Q: The target is the Type II toxin-antitoxin system HicB family antitoxin, from bacteria, and the binder is a minibinder. Here are the two sequences to start from.

Target: MKIRITEEIWKEGNMYVSYCPELDIASCGEDVSQAKKNLMEAILINIEETKKVGTFEQFIEDCGLEEINADILSVRKELVGFTPIEVPV

Starting binder, the first reference: QLDPEEKQAILRIATRIVFYFARRIKRAHRNGDDEEIDEAVEEFLTHLEEVLQDLPPEYRSFFLRLVERLFHVAVQNPNPPEALEEFLEELR

Folding the sequences together gives this model.
């Protein structure tokens, strides 16, 4: 069983912020590689702890993840792009 | 003994608090801003104390274990600031 999630990486000054919108978990790092690694570890800790306390299925359901095939849990929406726009104020 | 739904809520809180303060501390460290590091650590410990005051005593060690574990990976450094280590040791 796998979960399909999104890894957003944002540059913030001289560091990087990583975010998983499906799970609402964030982390950070001094470079892209570190931010990605730290996010994965935060996600894995959350998954492990929810399994230990017996709330893993509820956690997944609360995040909106559902079985899309025999082996993958995912949200019911798909990322199609990011487009920066500038709005006059 | 301990309510699983309450443990899950505690995990959420620990994860959010650790991210917020680890981000502030790492940014301050990158900027060479030792005063902001000290402020961020002090505010972190204050927030931990506030959460601990609101938790039933039987949940406190669970919460602190999560904070320690999450903070360790968030800063990528096994050596957290000394003030944080002293605070965690006093609560064990």
């Amino acid at each position: 069983m796998k979960i399909r999630i999104t890894e957003e990486i944002w540059k913030e000054g001289n560091m990087y912020v990583s975010y998983c919108p499906e799970l609402d978990i964030a982390s950070c790092g001094e470079d892209v590689s570190q931010a990605k690694k730290n996010l994965m570890e935060a996600i894995l800790i959350n998954i492990e702890e929810t399994k230990k306390v017996g709330t893993f299925e509820q956690f997944i359901e609360d995040c909106g993840l559902e079985e899309i095939n025999a082996d993958i849990l995912s949200v019911r929406k798909e990322l199609v792009g990011f487009t920066p726009i500038e709005v006059p104020v | 003994q301990l309510d699983p739904e309450e443990k899950q809520a505690i995990l959420r809180i620990a994860t959010r608090i650790v991210f917020y303060f680890a981000r502030r501390i790492k940014r301050a460290h990158r900027n060479g801003d030792d005063e902001e590091i000290d402020e961020a650590v002090e505010e972190f410990l204050t927030h931990l104390e506030e959460v601990l005051q609101d938790l039933p005593p039987e949940y406190r060690s669970f919460f602190l274990r999560l904070v320690e574990r999450l903070f360790h990976v968030a800063v990528q450094n096994p050596n957290p600031p000394e003030a944080l280590e002293e605070f965690l040791e006093e609560l064990r």

A: One caution covers everything below: nobody has measured binding here, and both the structures and the effects described come from a structure prediction model.

Q: Rate R12L/A74S, with R12 on the binder's helix 1 and A74 on its helix 3: helps, hurts, or neutral?

A: Hurts, by a large predicted margin. In the reference, the binder's R12 hydrogen-bonds to the backbone of the target's L23 and packs against F59, while A74 only grazes C28 and N38. With both replacements the model gives no reliable placement, so new contacts can't be read. Leucine cannot make R12's hydrogen bond, which may matter, but the two replacements are not separated. The reference stays as it was.

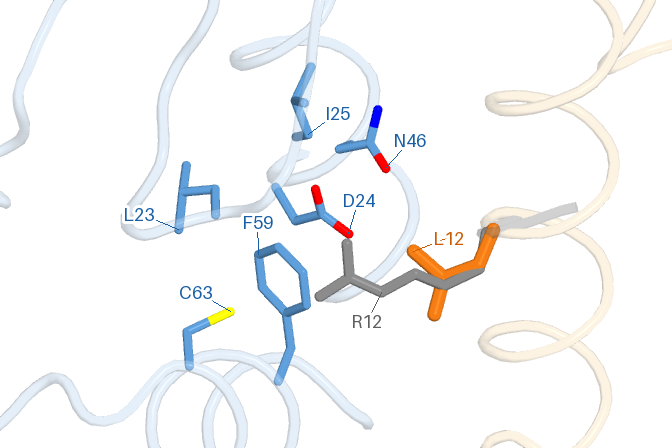
R12L, with the old side chain in gray, the new one in orange and target residues in blue, including L23 and F59; the variant is laid onto the earlier design's pose. Only one of the repeated predictions is pictured each time, with dashes for its possible hydrogen bonds; the text counts only contacts that most of the models share.

Q: Is the R23Y/R69M design worse at binding than the reference? R23 is on helix 1, R69 on helix 3.

A: Yes, much worse, as predicted. R23 forms a salt bridge with the target's E12. R69 pairs with E48 and E49 and packs on I45, despite sitting near the like-charged K52. The new pose is too uncertain to interpret. Both replacements remove a positive charge that faces target acids, a likely cause, though neither can be blamed alone. The reference is unchanged.

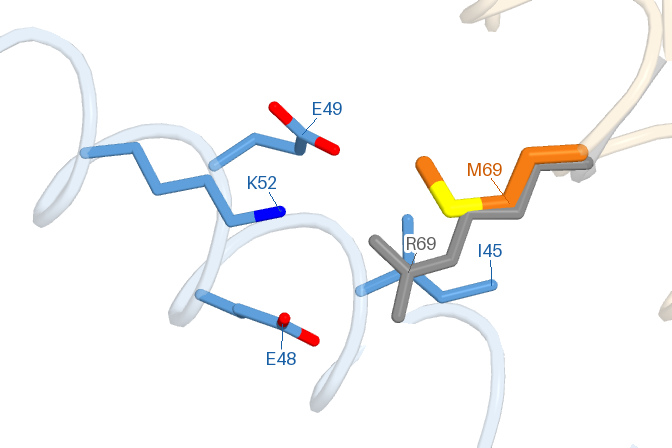
R69M beside the target's I45, E48, E49 and K52, laid onto the earlier design's pose.

Q: In terms of binding, is F19H/L66G an improvement or a regression over the reference? F19 is on helix 1, L66 on helix 3.

A: A regression, and a large one in the prediction. F19 packs its ring against the target's V17, A26 and S27, and L66 packs on E49. The model cannot settle on a pose for the new pair. Histidine is more polar than phenylalanine, and glycine has no side chain to pack, so lost packing is a fair inference. How the loss divides between them is unknown, and neither is kept.

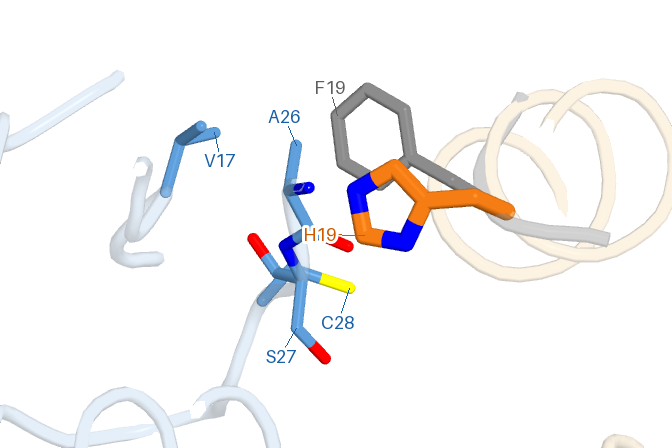
F19H near the target's V17, A26, S27 and C28, laid onto the earlier design's pose.

Q: Assess whether Q8E, a single replacement on helix 1, is likely to gain or lose affinity for the target.

A: Likely to lose affinity, with a large predicted drop. The reference's Q8 hydrogen-bonds to the target's T55 and packs on it. For E8 there is no dependable pose to compare. The side chains are similar in size, so the new negative charge is the probable problem. The reference keeps Q8.

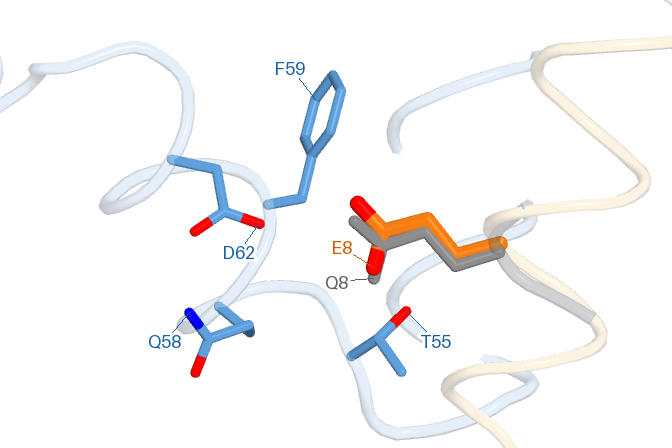
Q8E near the target's T55, Q58, F59 and D62, laid onto the earlier design's pose.

Q: Predict the direction in which L11R, also on helix 1, shifts affinity for the target.

A: Downward; affinity is expected to drop sharply. L11 packs on the target's N46 and E49. The prediction for R11 is too unsure to show what replaces that. An arginine might have paired with E49, so charge alone doesn't account for the result; perhaps the longer, charged chain fits poorly where a compact leucine packs. L11 stays.

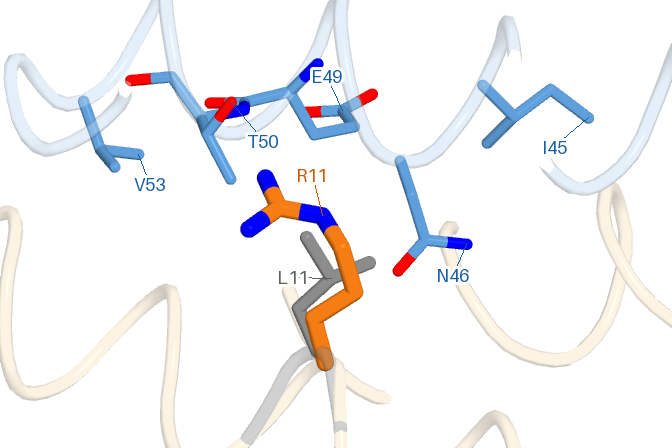
L11R near the target's I45, N46, E49, T50 and V53, laid onto the earlier design's pose.

Q: Is R65K/R69K a stronger or weaker binder than the reference? Both positions are on helix 3.

A: Weaker, by a wide predicted margin. R69 pairs with the target's E48 and E49 and packs on I45; R65 only just reaches E49. No firm pose emerges with the two lysines. Lysine keeps the positive charge, so losing charge cannot be the reason. Arginine's larger charged group may be better at engaging two acids, but the contacts don't prove it, and the replacements come as a pair. Both arginines remain.

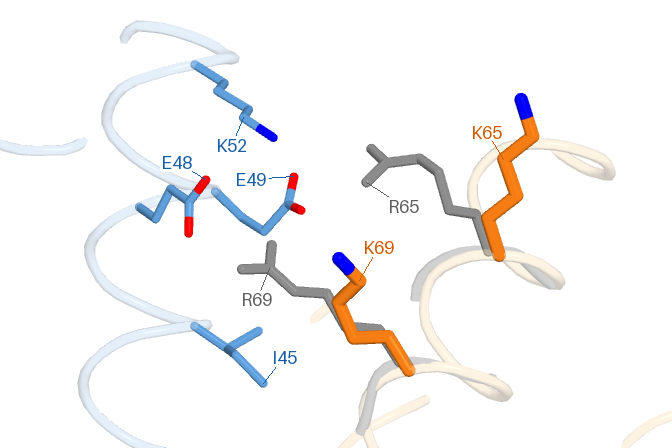
R65K and R69K beside the target's I45, E48, E49 and K52, laid onto the earlier design's pose.

Q: Rate R27L, on helix 1: helps, hurts, or neutral?

A: Hurts, with a large predicted loss. R27 makes a salt bridge with the target's E12 and packs on M15. The variant's pose is not trustworthy enough to read. Leucine could still pack on a methionine, but it cannot pair with E12, and that missing charge is the likeliest reason. The reference keeps R27.

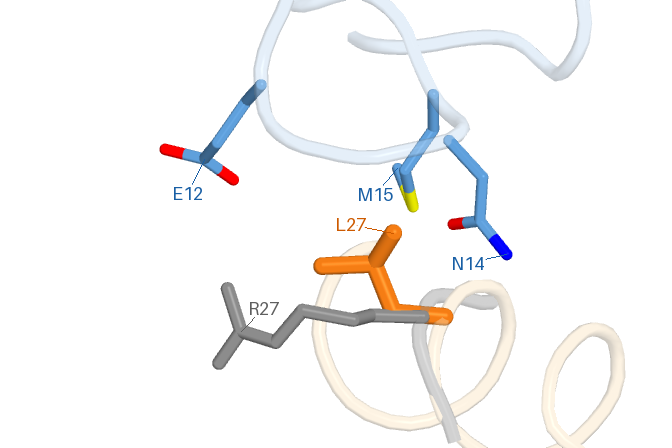
R27L near the target's E12, N14 and M15, laid onto the earlier design's pose.

Q: Is T15N/I37Y worse at binding than the reference? T15 is on helix 1, I37 on helix 2.

A: No, it's predicted to be better. N15 keeps the hydrogen bond that T15 makes to the target's N46, and position 37 has no steady target contact before or after. Other contacts move: K7 gains a hydrogen bond to the backbone of V53 and packing on T55, and P4 now packs on Q58. Q8 loses its contacts with T55, and L11 its packing on E49. These mixed changes don't show which replacement helps, or why. Both N15 and Y37 are carried into the new reference.

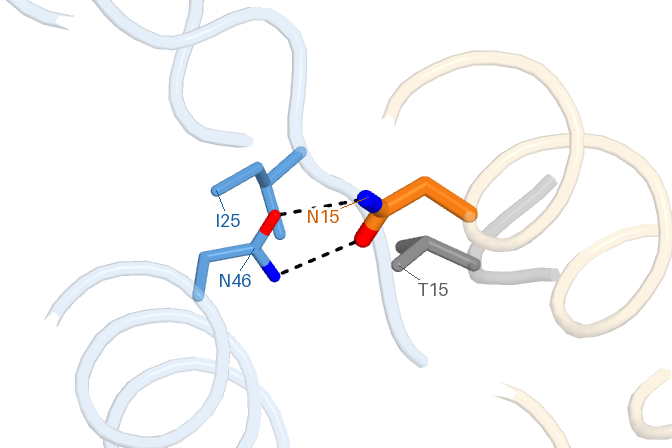
T15N near the target's I25 and N46.

Q: In terms of binding, is P4I/F62K an improvement or a regression over this new reference? P4 is at the start of helix 1, F62 on helix 3.

A: A regression, and the predicted loss is large. P4 packs on the target's Q58, and F62 packs on V53. Neither new contact can be judged, because the pose is unreliable. Putting a charged lysine where an aromatic ring meets a valine is a plausible cause, but P4I changes at the same time. Both replacements are dropped.

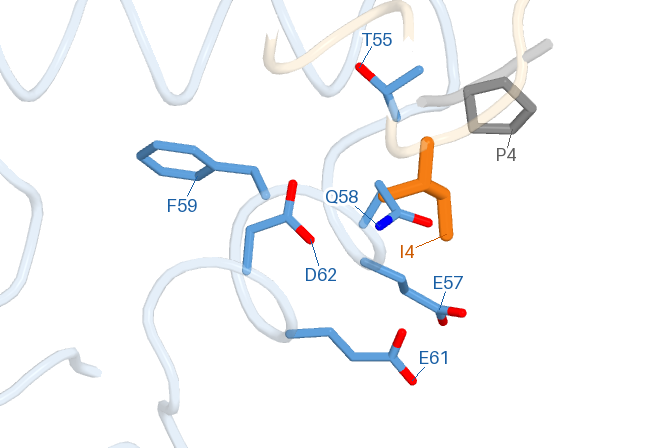
P4I near the target's T55, Q58, F59 and D62, laid onto the earlier design's pose.

Q: Assess whether N31Q/N77Y is likely to gain or lose affinity. N31 is on helix 1, N77 in a loop.

A: Likely to lose affinity, and by a lot. N31 hydrogen-bonds to the target's N14, while N77 makes only slight contact with E30. The model is not confident where the changed binder sits. Glutamine has the same amide on a longer chain, so reach may matter at 31, but the bulky tyrosine at 77 could equally be responsible. The reference keeps both asparagines.

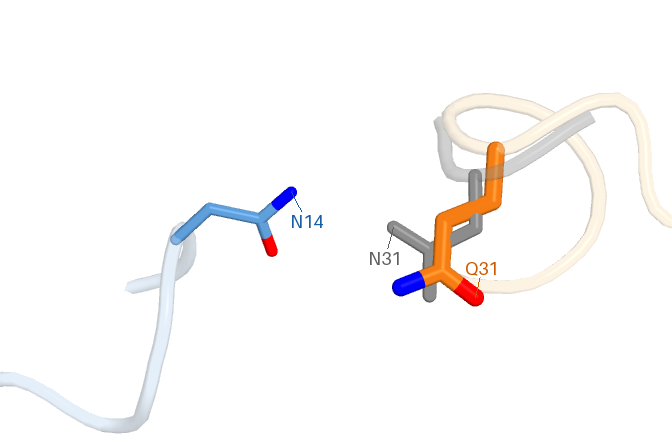
N31Q near the target's N14, laid onto the earlier design's pose.

Q: Predict the direction in which F62M, alone on helix 3, shifts affinity for the target.

A: Downward; a steep drop is predicted. F62 packs on the target's V53, and no secure pose shows what M62 does instead. Methionine is also hydrophobic, so greasiness alone seems not to be enough here; the flat, rigid ring is probably part of what matters. F62 stays.

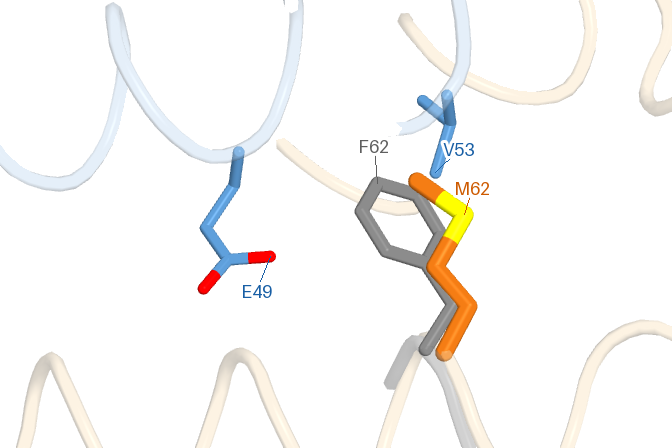
F62M near the target's E49 and V53, laid onto the earlier design's pose.

Q: Is R30L, on helix 1, a stronger or weaker binder than the reference?

A: Stronger, according to the prediction. R30 has a salt bridge with the target's E30, a hydrogen bond to the backbone of N14, and packing on both residues. L30 gives up the polar links, keeps the packing and adds M15. R23 also packs on M15 now, and the binder's Q76 hydrogen-bonds to the target's Q34. A likely reason is that a hydrophobic side chain suits M15 better than a charged one. L30 joins the reference.

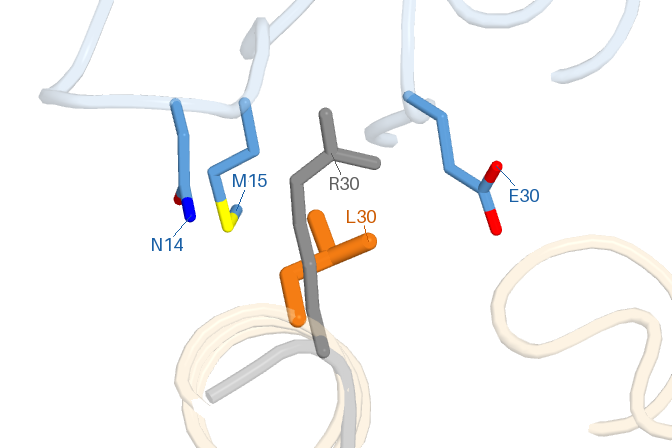
R30L near the target's N14, M15 and E30.

Q: Rate Q8E/F62L, on helices 1 and 3: helps, hurts, or neutral?

A: Hurts, by a large predicted margin. In the current reference Q8 packs on the target's F59 and F62 packs on V53; neither E8 nor L62 holds a steady contact. K7 loses its hydrogen bond to the backbone of V53, and L11 loses its packing on T50 and F59. A negative charge at 8 and a missing ring at 62 could each contribute, and this pair doesn't separate them. Q8 and F62 are retained.

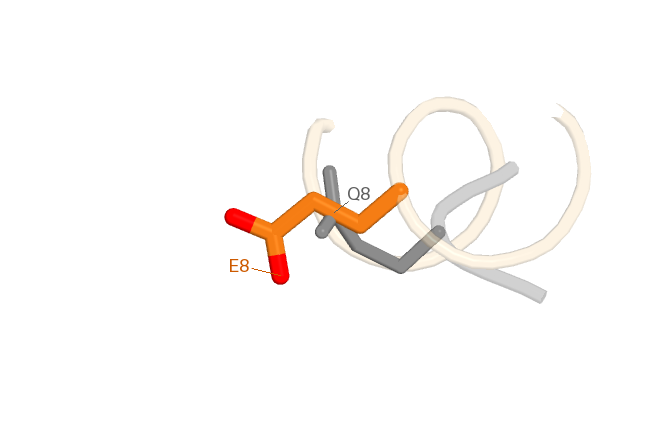
Q8E, with the old binder laid onto the new pose and no target residue close enough to be drawn.

Q: Is L30K/R65I worse at binding than the reference? It changes helix 1 and helix 3.

A: Yes, worse in the prediction, though not drastically. L30 packs on the target's N14, M15 and E30; K30 packs only on N14, with a hydrogen bond to its backbone. R65 has a salt bridge with E49, which I65 merely grazes. R23 loses its packing on M15, K26 its packing on C28, and V73's backbone its hydrogen bond to N38, while P4 gains packing on T55. Lost hydrophobic contact at 30 and lost charge at 65 are both reasonable causes, unseparated here. The reference keeps L30 and R65.

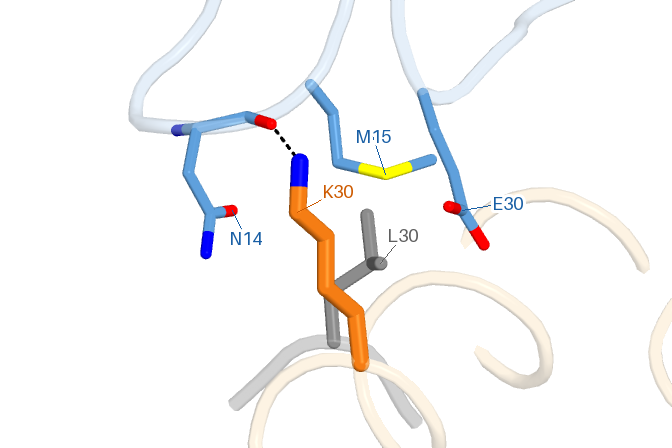
L30K near the target's N14, M15 and E30.

Q: In terms of binding, is L70I, alone on helix 3, an improvement or a regression over the reference?

A: A regression, with a large predicted loss. L70 packs on the target's A42 and I45. The pose with I70 is too doubtful to compare. The two side chains are equally greasy and equal in size, so the difference is presumably shape: isoleucine branches closer to the backbone. Why so small a change costs so much isn't clear from the contacts. L70 stays.

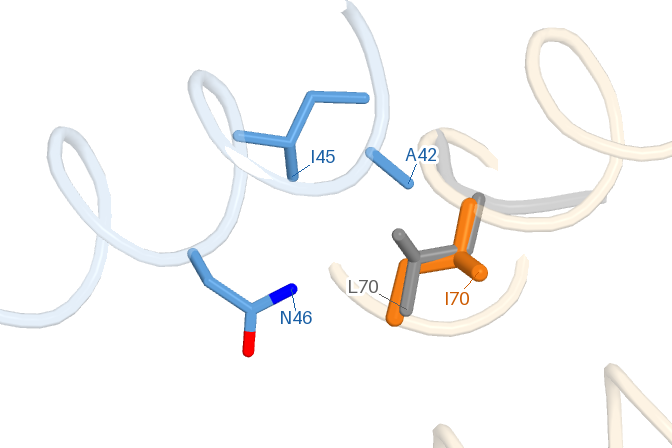
L70I near the target's A42, I45 and N46, laid onto the earlier design's pose.

Q: Assess whether R12F/N31F, both on helix 1, is likely to gain or lose affinity for the target.

A: Likely to lose affinity, and heavily. R12's hydrogen bond to the backbone of the target's L23 disappears, leaving F12 with only marginal contact with D24. F31 packs on N14 but no longer hydrogen-bonds to it. Q8 regains its hydrogen bond to T55 and packs there, yet R27 loses its salt bridge with E12, R23 its packing on M15, and Q76 its hydrogen bond to Q34. Phenylalanine cannot replace the polar links at either site, a probable factor, with the shares unknown. Neither replacement is kept.

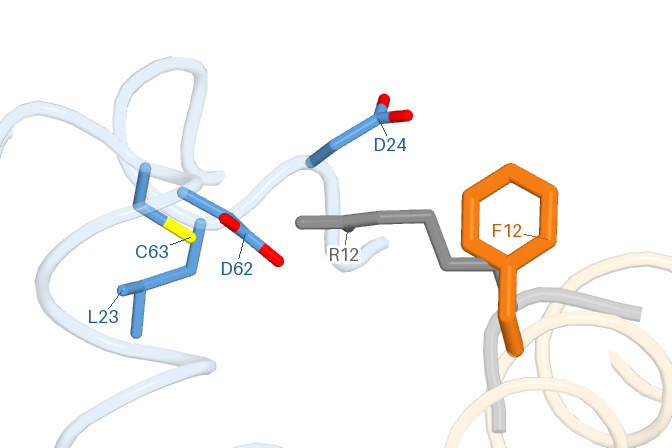
R12F near the target's L23, D24, D62 and C63.

Q: Predict the direction in which R27Q/R65V shifts affinity. R27 is on helix 1, R65 on helix 3.

A: Downward; affinity is predicted to fall a long way. R27 pairs with the target's E12 and packs on M15, and R65 pairs with E49 and packs on it, with K52 close by. The model finds no convincing pose for the variant. Each replacement removes a positive charge facing an acid, which probably hurts, but the pair cannot say which matters more. Both arginines stay.

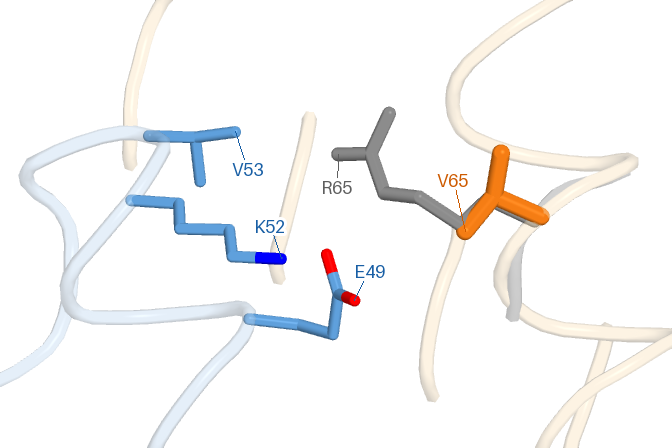
R65V near the target's E49, K52 and V53, laid onto the earlier design's pose.

Q: Is P4Y/K26L, both on helix 1, a stronger or weaker binder than the reference?

A: Stronger, the model predicts. P4 packs only on the target's Q58; Y4 packs on T55, Q58, F59 and D62 and hydrogen-bonds to D62. K26 gives up a salt bridge with E30, while L26 still packs on C28 and G29 and adds M15. Q8 gains a hydrogen bond to T55, though L11 loses its packing on T50 and F59, and R12 its bond to the backbone of L23. Broader packing at both sites is a sensible explanation, but the credit can't be divided. Y4 and L26 enter the reference.

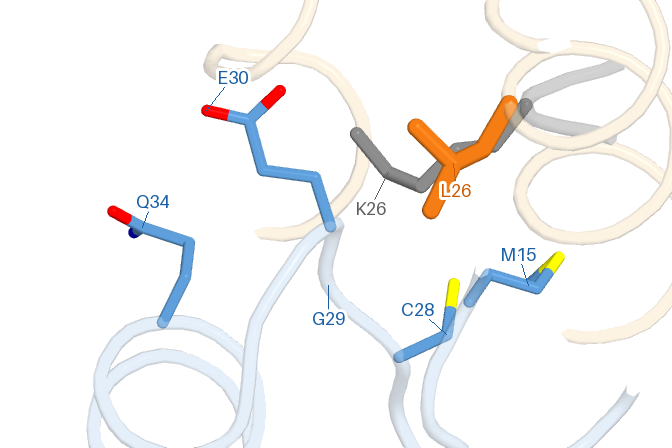
K26L near the target's M15, C28, G29, E30 and Q34.

Q: Rate L26Q/R69Y, on helices 1 and 3: helps, hurts, or neutral?

A: Hurts, with a large predicted loss. L26 packs on the target's M15, C28 and G29, but Q26 has no lasting contact. R69 pairs with E48 and E49 and packs on I45; Y69 instead packs on E12, because the whole pose shifts. K7 loses its packing on V53, Q8 its packing on F59, and R16 its salt bridge with D24. Polarity at 26 and the missing charge at 69 may both contribute, but the shift blurs their roles. L26 and R69 stay.

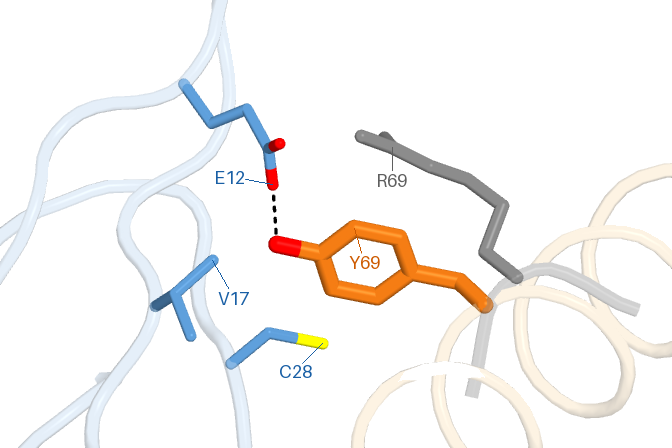
R69Y near the target's E12, V17 and C28, with the old binder laid onto the new pose.

Q: Which design stands as the overall best, and how does it compare with the start?

A: The one carrying P4Y, T15N, K26L, R30L and I37Y. It is predicted to bind far more strongly than the starting design, and its modelled interface is confident.

Best design: QLDYEEKQAILRIANRIVFYFARRILRAHLNGDDEEYDEAVEEFLTHLEEVLQDLPPEYRSFFLRLVERLFHVAVQNPNPPEALEEFLEELR

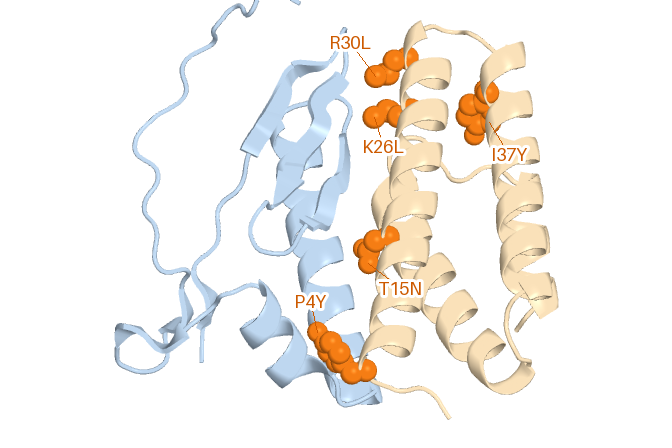
The whole final complex, with the target in pale blue, the binder in pale orange, and the side chains that differ from the start as orange spheres.

Q: What does this target want from a binder?

A: The predictions favor two helices with different jobs. On helix 1, hydrophobic side chains suit the stretch around the target's M15, C28 and G29. Leucine at 30 is the clearest case, since R30L helps by itself; leucine at 26 arrives together with Y4. F19 packs nearby on V17, A26 and S27, and its one replacement, by histidine, comes paired with another.

Around that stretch, positive charge should face the target's acids: R23 and R27 toward E12, R16 toward D24, and R65 and R69 toward E48 and E49. Only R27L tests such a loss alone, and it is costly. At 69, methionine, lysine and tyrosine all appear in losing pairs, so arginine is the safer choice there, without being proven essential.

Polar positions need the right group, not just any polar one. Q8 should stay neutral, as glutamate fails alone and in a pair. N15 and N31 hydrogen-bond to N46 and N14; keep N31, though its replacements were never tested alone. A tyrosine at 4 is favored for its reach across T55, Q58, F59 and D62, with the credit shared with L26.

On helix 3, F62 meets V53 and L70 meets A42 and I45. Methionine at 62 and isoleucine at 70 each lose badly alone, so these sites appear to want a particular shape as well as hydrophobicity. L11 on helix 1 likewise should not become arginine.

So avoid negative charge at 8, lost positive charge at 27, and even conservative swaps at 62 and 70. The benefit of T15N/I37Y remains unexplained by the contacts.